# Fitting a nanobody to the strands and loops of an RHS repeat protein

How do you cover a surface that is part oil and part salt? This site on an RHS repeat protein from Pseudomonadota is built from strands and loops, with hydrophobic side chains lying close to acidic and basic ones. Burying the greasy patches can pay, but any polar group buried with them gives up its water and needs a new partner.

The binder is a nanobody, and each design adds swaps to the best version so far, the working design. All structures and changes in binding described here are predicted, and none is measured.

Target sequence: MDDKYSYDDYYLSYSGARLPLNMVNRLTAEDIHNRNTFFGVNRDEDGRIVLIHKRVYGAIELSHSYSYDAAGRLAGAEIIGADEDGRRLEFGSDGSIISDEEFEPDG

Starting nanobody: QVQLQESGGGLVQPGGSLRLSCAASGSISSSSDVGWYRQPPGKQREWVATILSDGTTSYADSVKGRFAISRDNAKNTVYLQMNDLKPEDTAVYYCNALRGLRESWGQGTQVTVSS

Residues are numbered sequentially along each chain, without an antibody numbering scheme. Swaps are always in the nanobody.

## 1. S31H/D33Q/T50I

In CDR1, Ser31 has no stable contact, while Asp33 packs against and hydrogen-bonds to target Tyr14 and forms a salt bridge with target Lys54. Thr50, in CDR2, bonds to the backbone of that same tyrosine.

Predicted affinity is about unchanged, and the starting nanobody remains the working design. The variant docks differently: His31 meets target Phe103 and Pro105, Gln33 bonds to target Ser65 and Glu78, and Ile50 rests on target Leu51. Removing two polar links to the tyrosine may have released the original pose.

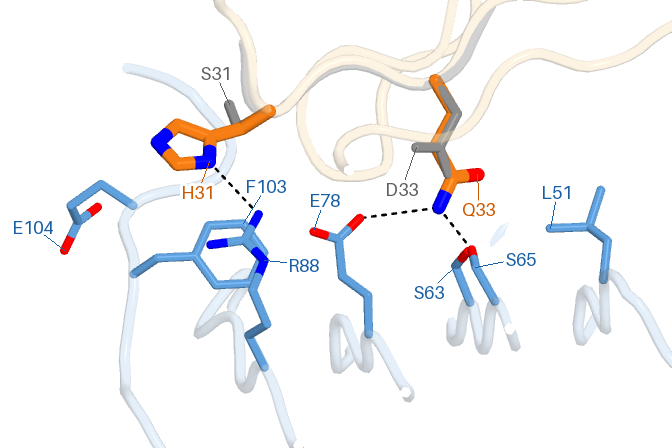
D33Q and S31H near target Ser65, Glu78 and Phe103, with the old binder laid onto the new pose; old side chains are gray, new ones orange and target residues blue. In every panel, a dashed line is a polar contact in that particular model; the text goes by what most predictions agree on, which may be fewer bonds.

## 2. I28L/S58G

Ile28 in CDR1 makes no lasting contact, and Ser58 in CDR2 grazes target Ser13, Val24 and Asn25.

The pair gives a poorer predicted binder and is dropped. Leu28 also stays clear of the target, and Gly58 only brushes target Asn25. The pose shifts, making some new contacts but breaking the salt bridge from Asp33 to target Lys54, which may be the larger cost.

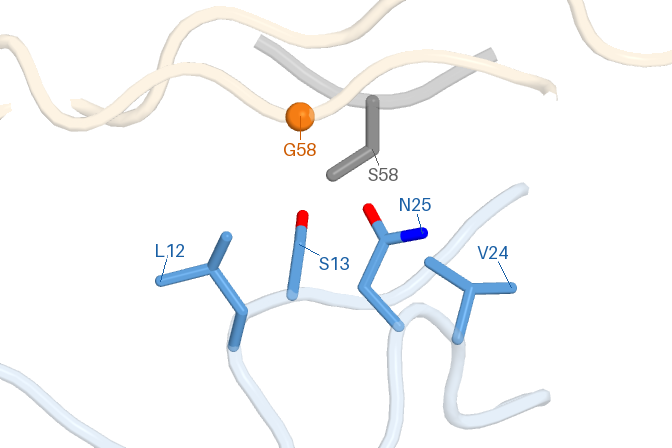
S58G with target Ser13, Val24 and Asn25.

## 3. D33Y/L52H/R102H

Asp33 holds target Tyr14 and Lys54, and Leu52 in CDR2 lies against target Phe39. Arg102 in CDR3 sits against the like-charged target Arg87 while pairing with target Asp100 and Glu102.

Predicted affinity decreases sharply, and the swaps are discarded. No reliable pose emerges. Losing salt bridges and a hydrophobic contact together is a plausible cause, though the three swaps cannot be separated.

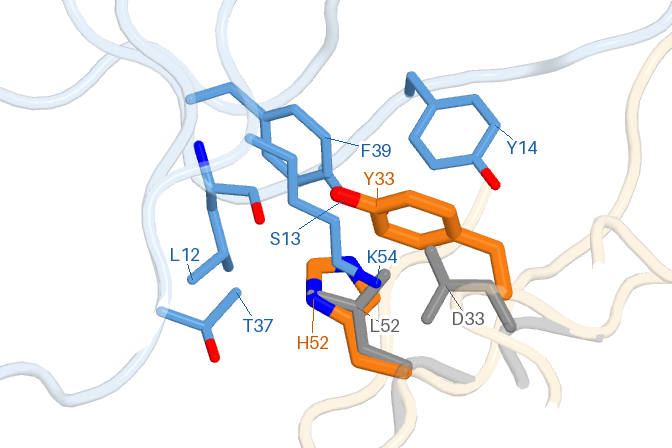
D33Y and L52H laid onto the earlier pose, near target Tyr14, Phe39 and Lys54.

## 4. S58T/N96L/G100E

Ser58 lightly touches the target around Ser13. In CDR3, Asn96 has no regular partner and Gly100 just reaches target Leu62.

Predicted affinity stays roughly level, so the working design stands. Thr58 packs against target Leu12 and Ser13 and bonds to the serine, Leu96 finds target Ala17, and Glu100 finds nothing steady. These gains may be offset by losses, including the hydrogen bond from Asp33 to target Tyr14.

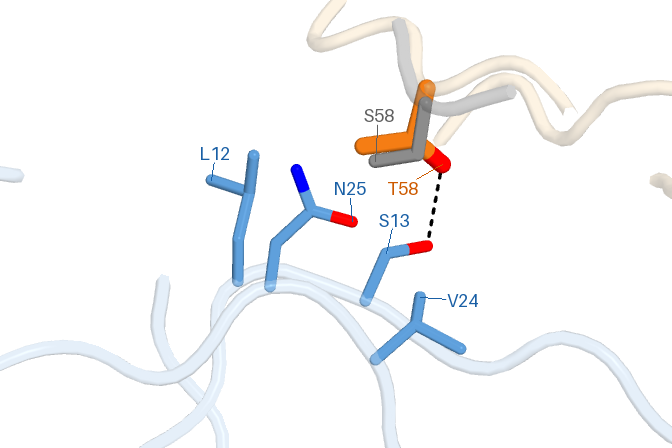
S58T with target Leu12 and Ser13.

## 5. S58N/L98D/R99V

Ser58 again starts from its glancing contacts. In CDR3, Leu98 leans on target Tyr14 and Arg99 has no consistent partner.

This variant is expected to be a stronger binder and becomes the working design. Asn58 hydrogen-bonds to target Ser13 and the backbone of Tyr14, Val99 covers target Ala17 and Leu21, and Asp98 makes no stable contact. The pose shifts, and the backbone of Ser31 now bonds to target Lys54. An amide suits exposed polar groups and valine suits a small greasy patch, so either could be contributing.

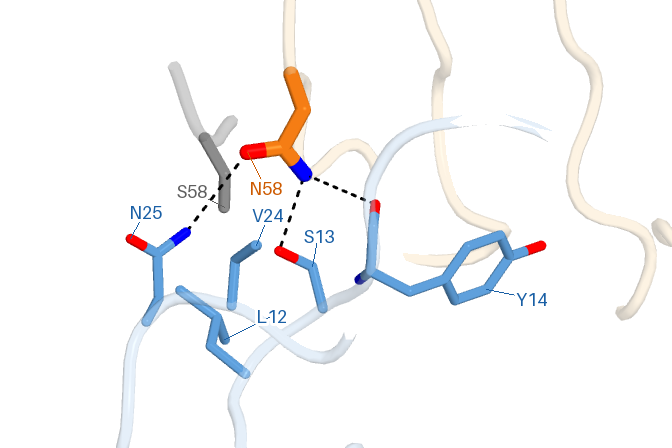
S58N with target Ser13 and Tyr14.

## 6. S31H/G100K/L101F

In the new working design, Ser31 and Gly100 make backbone hydrogen bonds to target Lys54 and Arg87, respectively. Leu101 in CDR3 packs against target Ile79 and Asp85.

The result is a far poorer predicted binder, and it is set aside. His31 turns to target Glu61 and Ala82, Lys100 pairs with target Asp85, and Phe101 hardly reaches target Arg87. Arg102 loses its own salt bridge to target Asp85, so the lysine may merely displace an existing partner while the packing at 101 is lost.

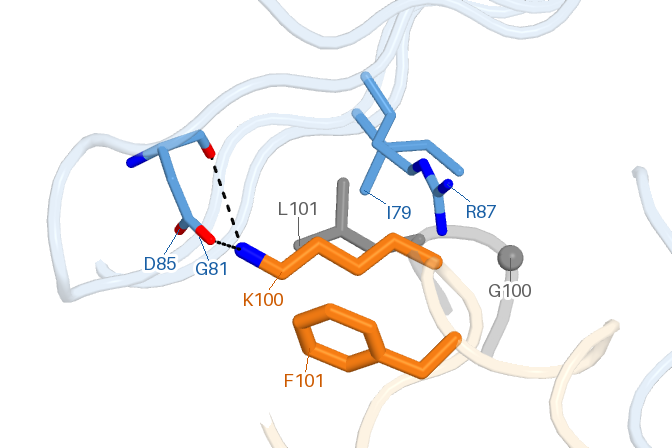
L101F and G100K near target Ile79, Asp85 and Arg87, with the old binder laid onto the new pose.

## 7. S53T/L101V

Ser53 in CDR2 hydrogen-bonds to target Lys54, and Leu101 spans target Ile79 and Asp85.

Predicted affinity is lower, and neither swap is kept. Thr53 preserves its bond, while Val101 touches target Leu19 and Ile79 and bonds through its backbone to target Arg87. The backbone bonds from Ser31 and Gly100 disappear, suggesting that the loops settle less well around these branched side chains.

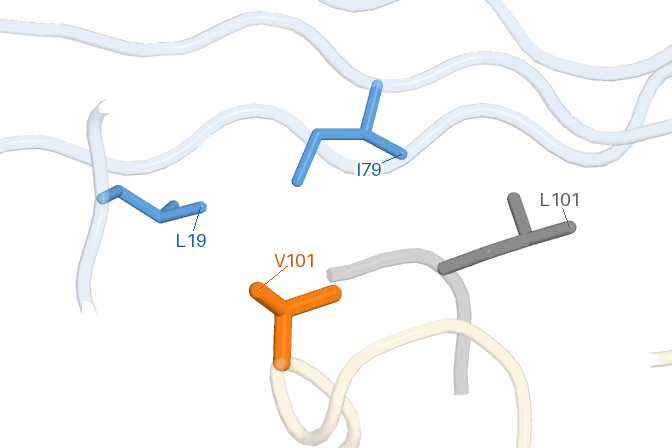
L101V near target Leu19 and Ile79, with the old binder laid onto the new pose.

## 8. D33E/L101Q

Asp33 links target Tyr14 and Lys54, while Leu101 supplies a nonpolar surface for target Ile79.

The variant is expected to be a much weaker binder and goes no further. It has no dependable pose. Glutamate may carry the charge too far out, or glutamine may be too polar for the isoleucine.

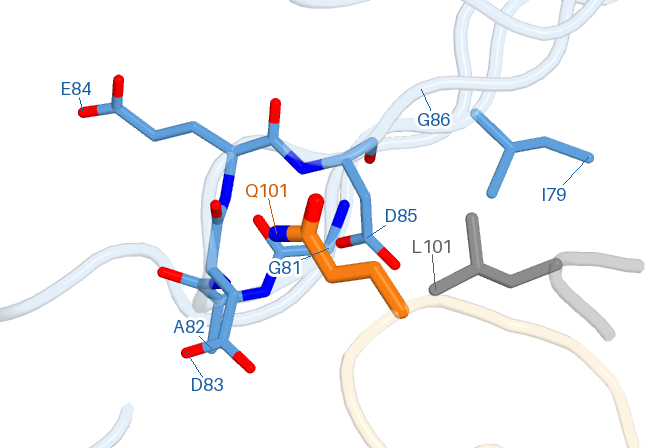
L101Q laid onto the earlier pose, near target Ile79 and Asp85.

## 9. L101F

This time Leu101, resting on target Ile79 and Asp85, is the only residue changed.

Predicted affinity decreases steeply, so leucine stays. With no trustworthy pose, there are no contacts to explain why. Phenylalanine alone is enough to cause a large drop, and it may account for much of the loss in design 6.

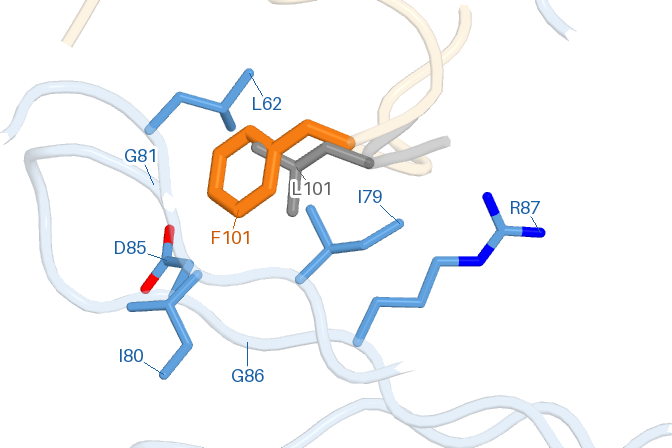
L101F with target Leu62, Ile79 and Asp85.

## 10. S31R/V99Y/G100I

Ser31 and Gly100 bond through their backbones to target Lys54 and Arg87, and Val99 sits on target Ala17 and Leu21.

The combination is inferior by the score and is not carried forward. In a shifted pose, Arg31 pairs with target Asp83, Tyr99 bonds to the backbone of target Ala82 and Asp83, and Ile100 packs against target Ile79 and Asp85. These contacts apparently fail to repay the old ones, including the cover that Val99 and framework Tyr37 gave target Ala17.

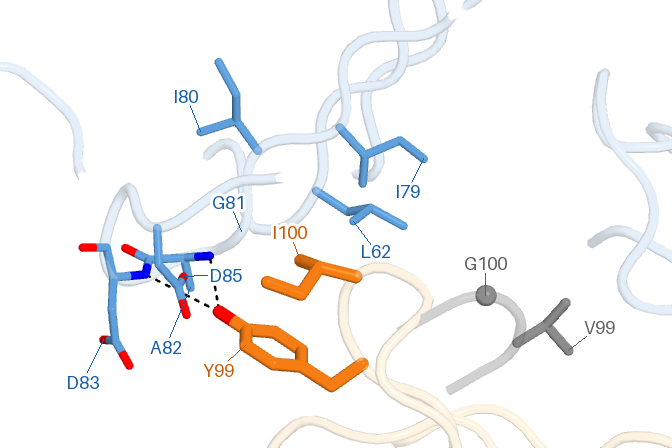
V99Y and G100I near target Ile79, Ala82 and Asp83, with the old binder laid onto the new pose.

## 11. T56I

Thr56 in CDR2 lies against target Leu12.

Predicted affinity increases, and the swap joins the working design. Ile56 meets the same leucine, while framework Trp47 gains contact with target Ala17 and Asn58 with target Ser15. Isoleucine keeps threonine's branched shape but replaces its hydroxyl with hydrocarbon, probably a better match for a leucine.

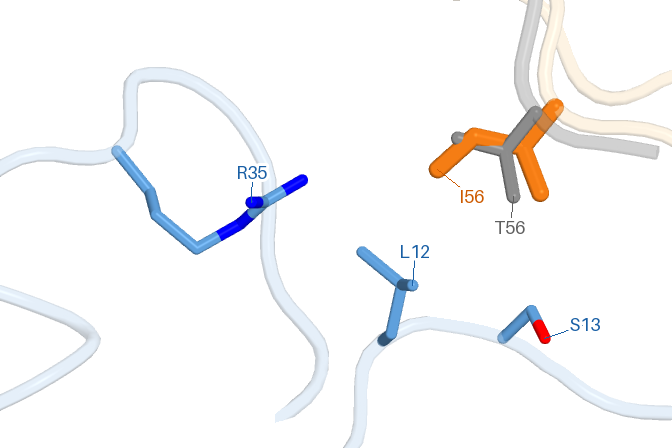
T56I with target Leu12 and Ser13.

## 12. I56W/L101V/R102Q

Ile56 covers target Leu12, Leu101 touches target Ile79, Asp85 and Gly86, and Arg102 forms a salt bridge with target Asp85.

Predicted affinity is much lower, and all three swaps are dropped. Trp56 touches target Leu12 and Arg35, Val101 moves to target Leu19 and Leu89, and Gln102 has no stable partner. Asn58 also loses both hydrogen bonds, so the damage seems to involve CDR2 as well as CDR3.

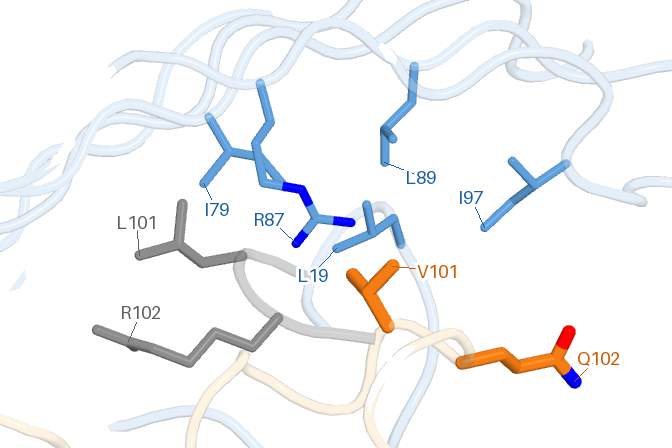
L101V and R102Q near target Leu19, Arg87 and Leu89, with the old binder laid onto the new pose.

## 13. N58Y

Asn58 bonds to target Ser13 and the Tyr14 backbone, and packs against target Ser15.

Tyrosine makes a far poorer predicted binder, so asparagine is retained. No convincing pose is found. The ring is probably too large to make the close hydrogen bonds that the compact amide does.

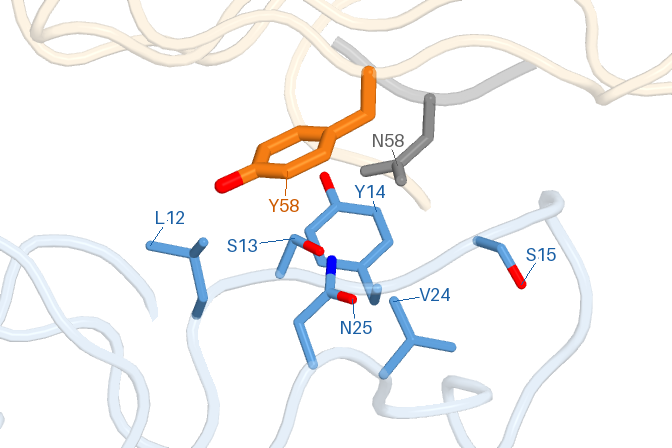
N58Y with target Ser13, Tyr14 and Ser15.

## 14. R102G

Arg102 reaches across to pair with target Asp85.

This design is expected to be a much weaker binder, and the arginine stays. Gly102 contacts nothing steadily, and both Trp47 and Val99 come off target Ala17. The lost salt bridge is the likely cause, although glycine may also loosen the loop.

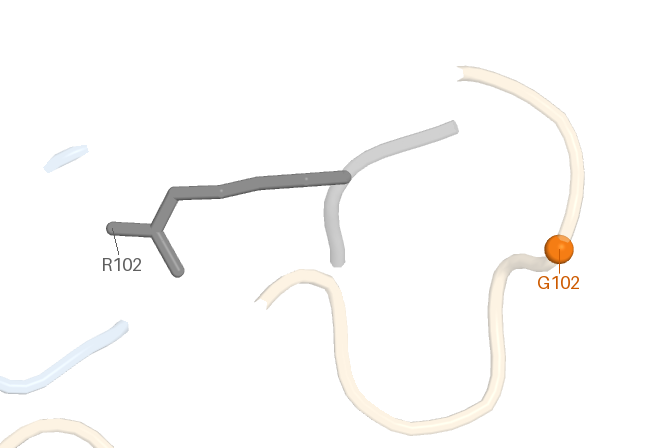
R102G with the old binder laid onto the new pose and no target residue close enough to draw.

## 15. L52Y

Leu52 nestles against target Ser13, Tyr14 and Phe39.

Predicted affinity decreases greatly, leaving the working design as it was. Tyr52 keeps the first two contacts and adds a bond to the target Tyr14 backbone, but it loses target Phe39. The extra bond seems a poor trade for leucine's fit between two aromatic rings.

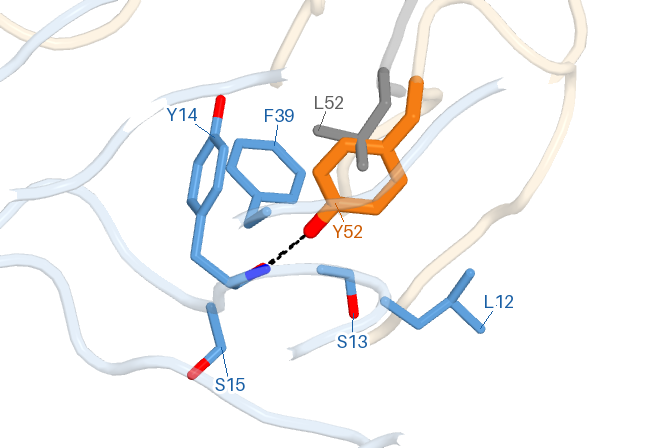
L52Y with target Ser13, Tyr14 and Phe39.

## 16. D54S/L101Y

Asp54 in CDR2 touches target Thr37, and Leu101 lies on target Ile79, Asp85 and Gly86.

Predicted affinity is higher, and both swaps are kept. Ser54 preserves the threonine contact. Tyr101 packs against target Leu62, Ile79 and Gly81 and hydrogen-bonds to target Asp85. Its hydroxyl, which phenylalanine lacks, may let a ring sit beside that acid. The serine could also contribute, however, and phenylalanine was tested in an earlier background.

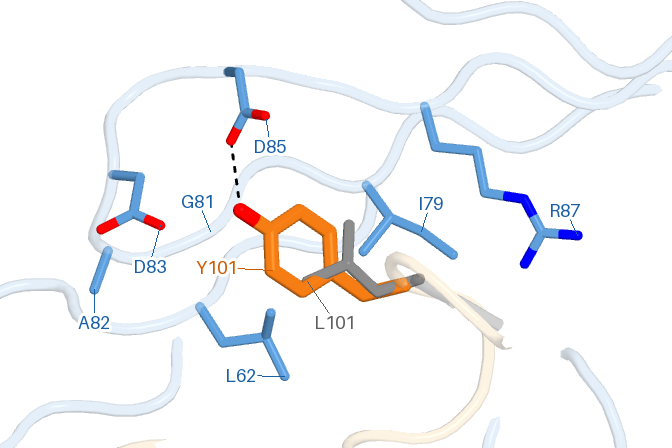
L101Y with target Leu62, Ile79, Gly81 and Asp85.

## The resulting nanobody

Design 16 is the best overall, carrying D54S/T56I/S58N/L98D/R99V/L101Y. It is expected to be a much stronger binder than the starting nanobody, though confidence in its modelled interface is only moderate.

Final nanobody: QVQLQESGGGLVQPGGSLRLSCAASGSISSSSDVGWYRQPPGKQREWVATILSSGITNYADSVKGRFAISRDNAKNTVYLQMNDLKPEDTAVYYCNADVGYRESWGQGTQVTVSS

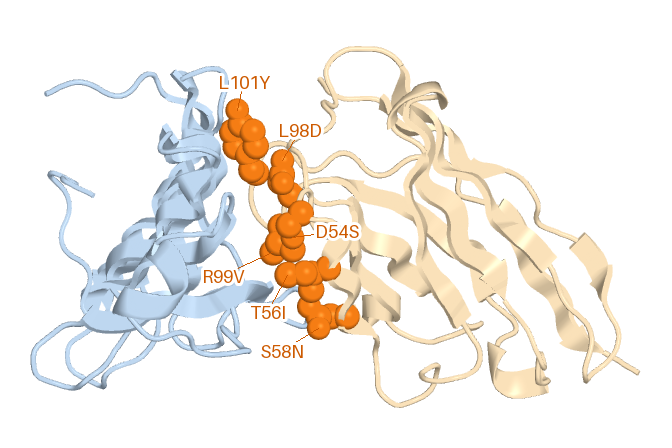
The whole final complex, with the target pale blue, the binder pale orange and side chains that differ from the start as orange spheres.

## What this target wants

Around target Leu12 to Ser15, the predictions favor modest side chains matched to their neighbors: Ile56 on the leucine, Leu52 between target Tyr14 and Phe39, and Asn58 bonding to the backbone. Target Lys54 is held by binder Asp33, Ser53 and the Ser31 backbone. Val99 and framework Tyr37 and Trp47 cover the target loop around Ala17.

In CDR3, they favor a residue at 101 that can both pack against target Ile79 and bond to target Asp85, as tyrosine does. Arg102 supplies a positive charge for target Asp83 and Asp85, while binder Glu103 and the Gly100 backbone engage target Arg87.

The clearest things to avoid, each a large predicted loss on its own, are tyrosine at 52 or 58, phenylalanine at 101 and glycine at 102. Replacing Asp33 or Gly100 never improves the prediction either, though both are only tested alongside other swaps.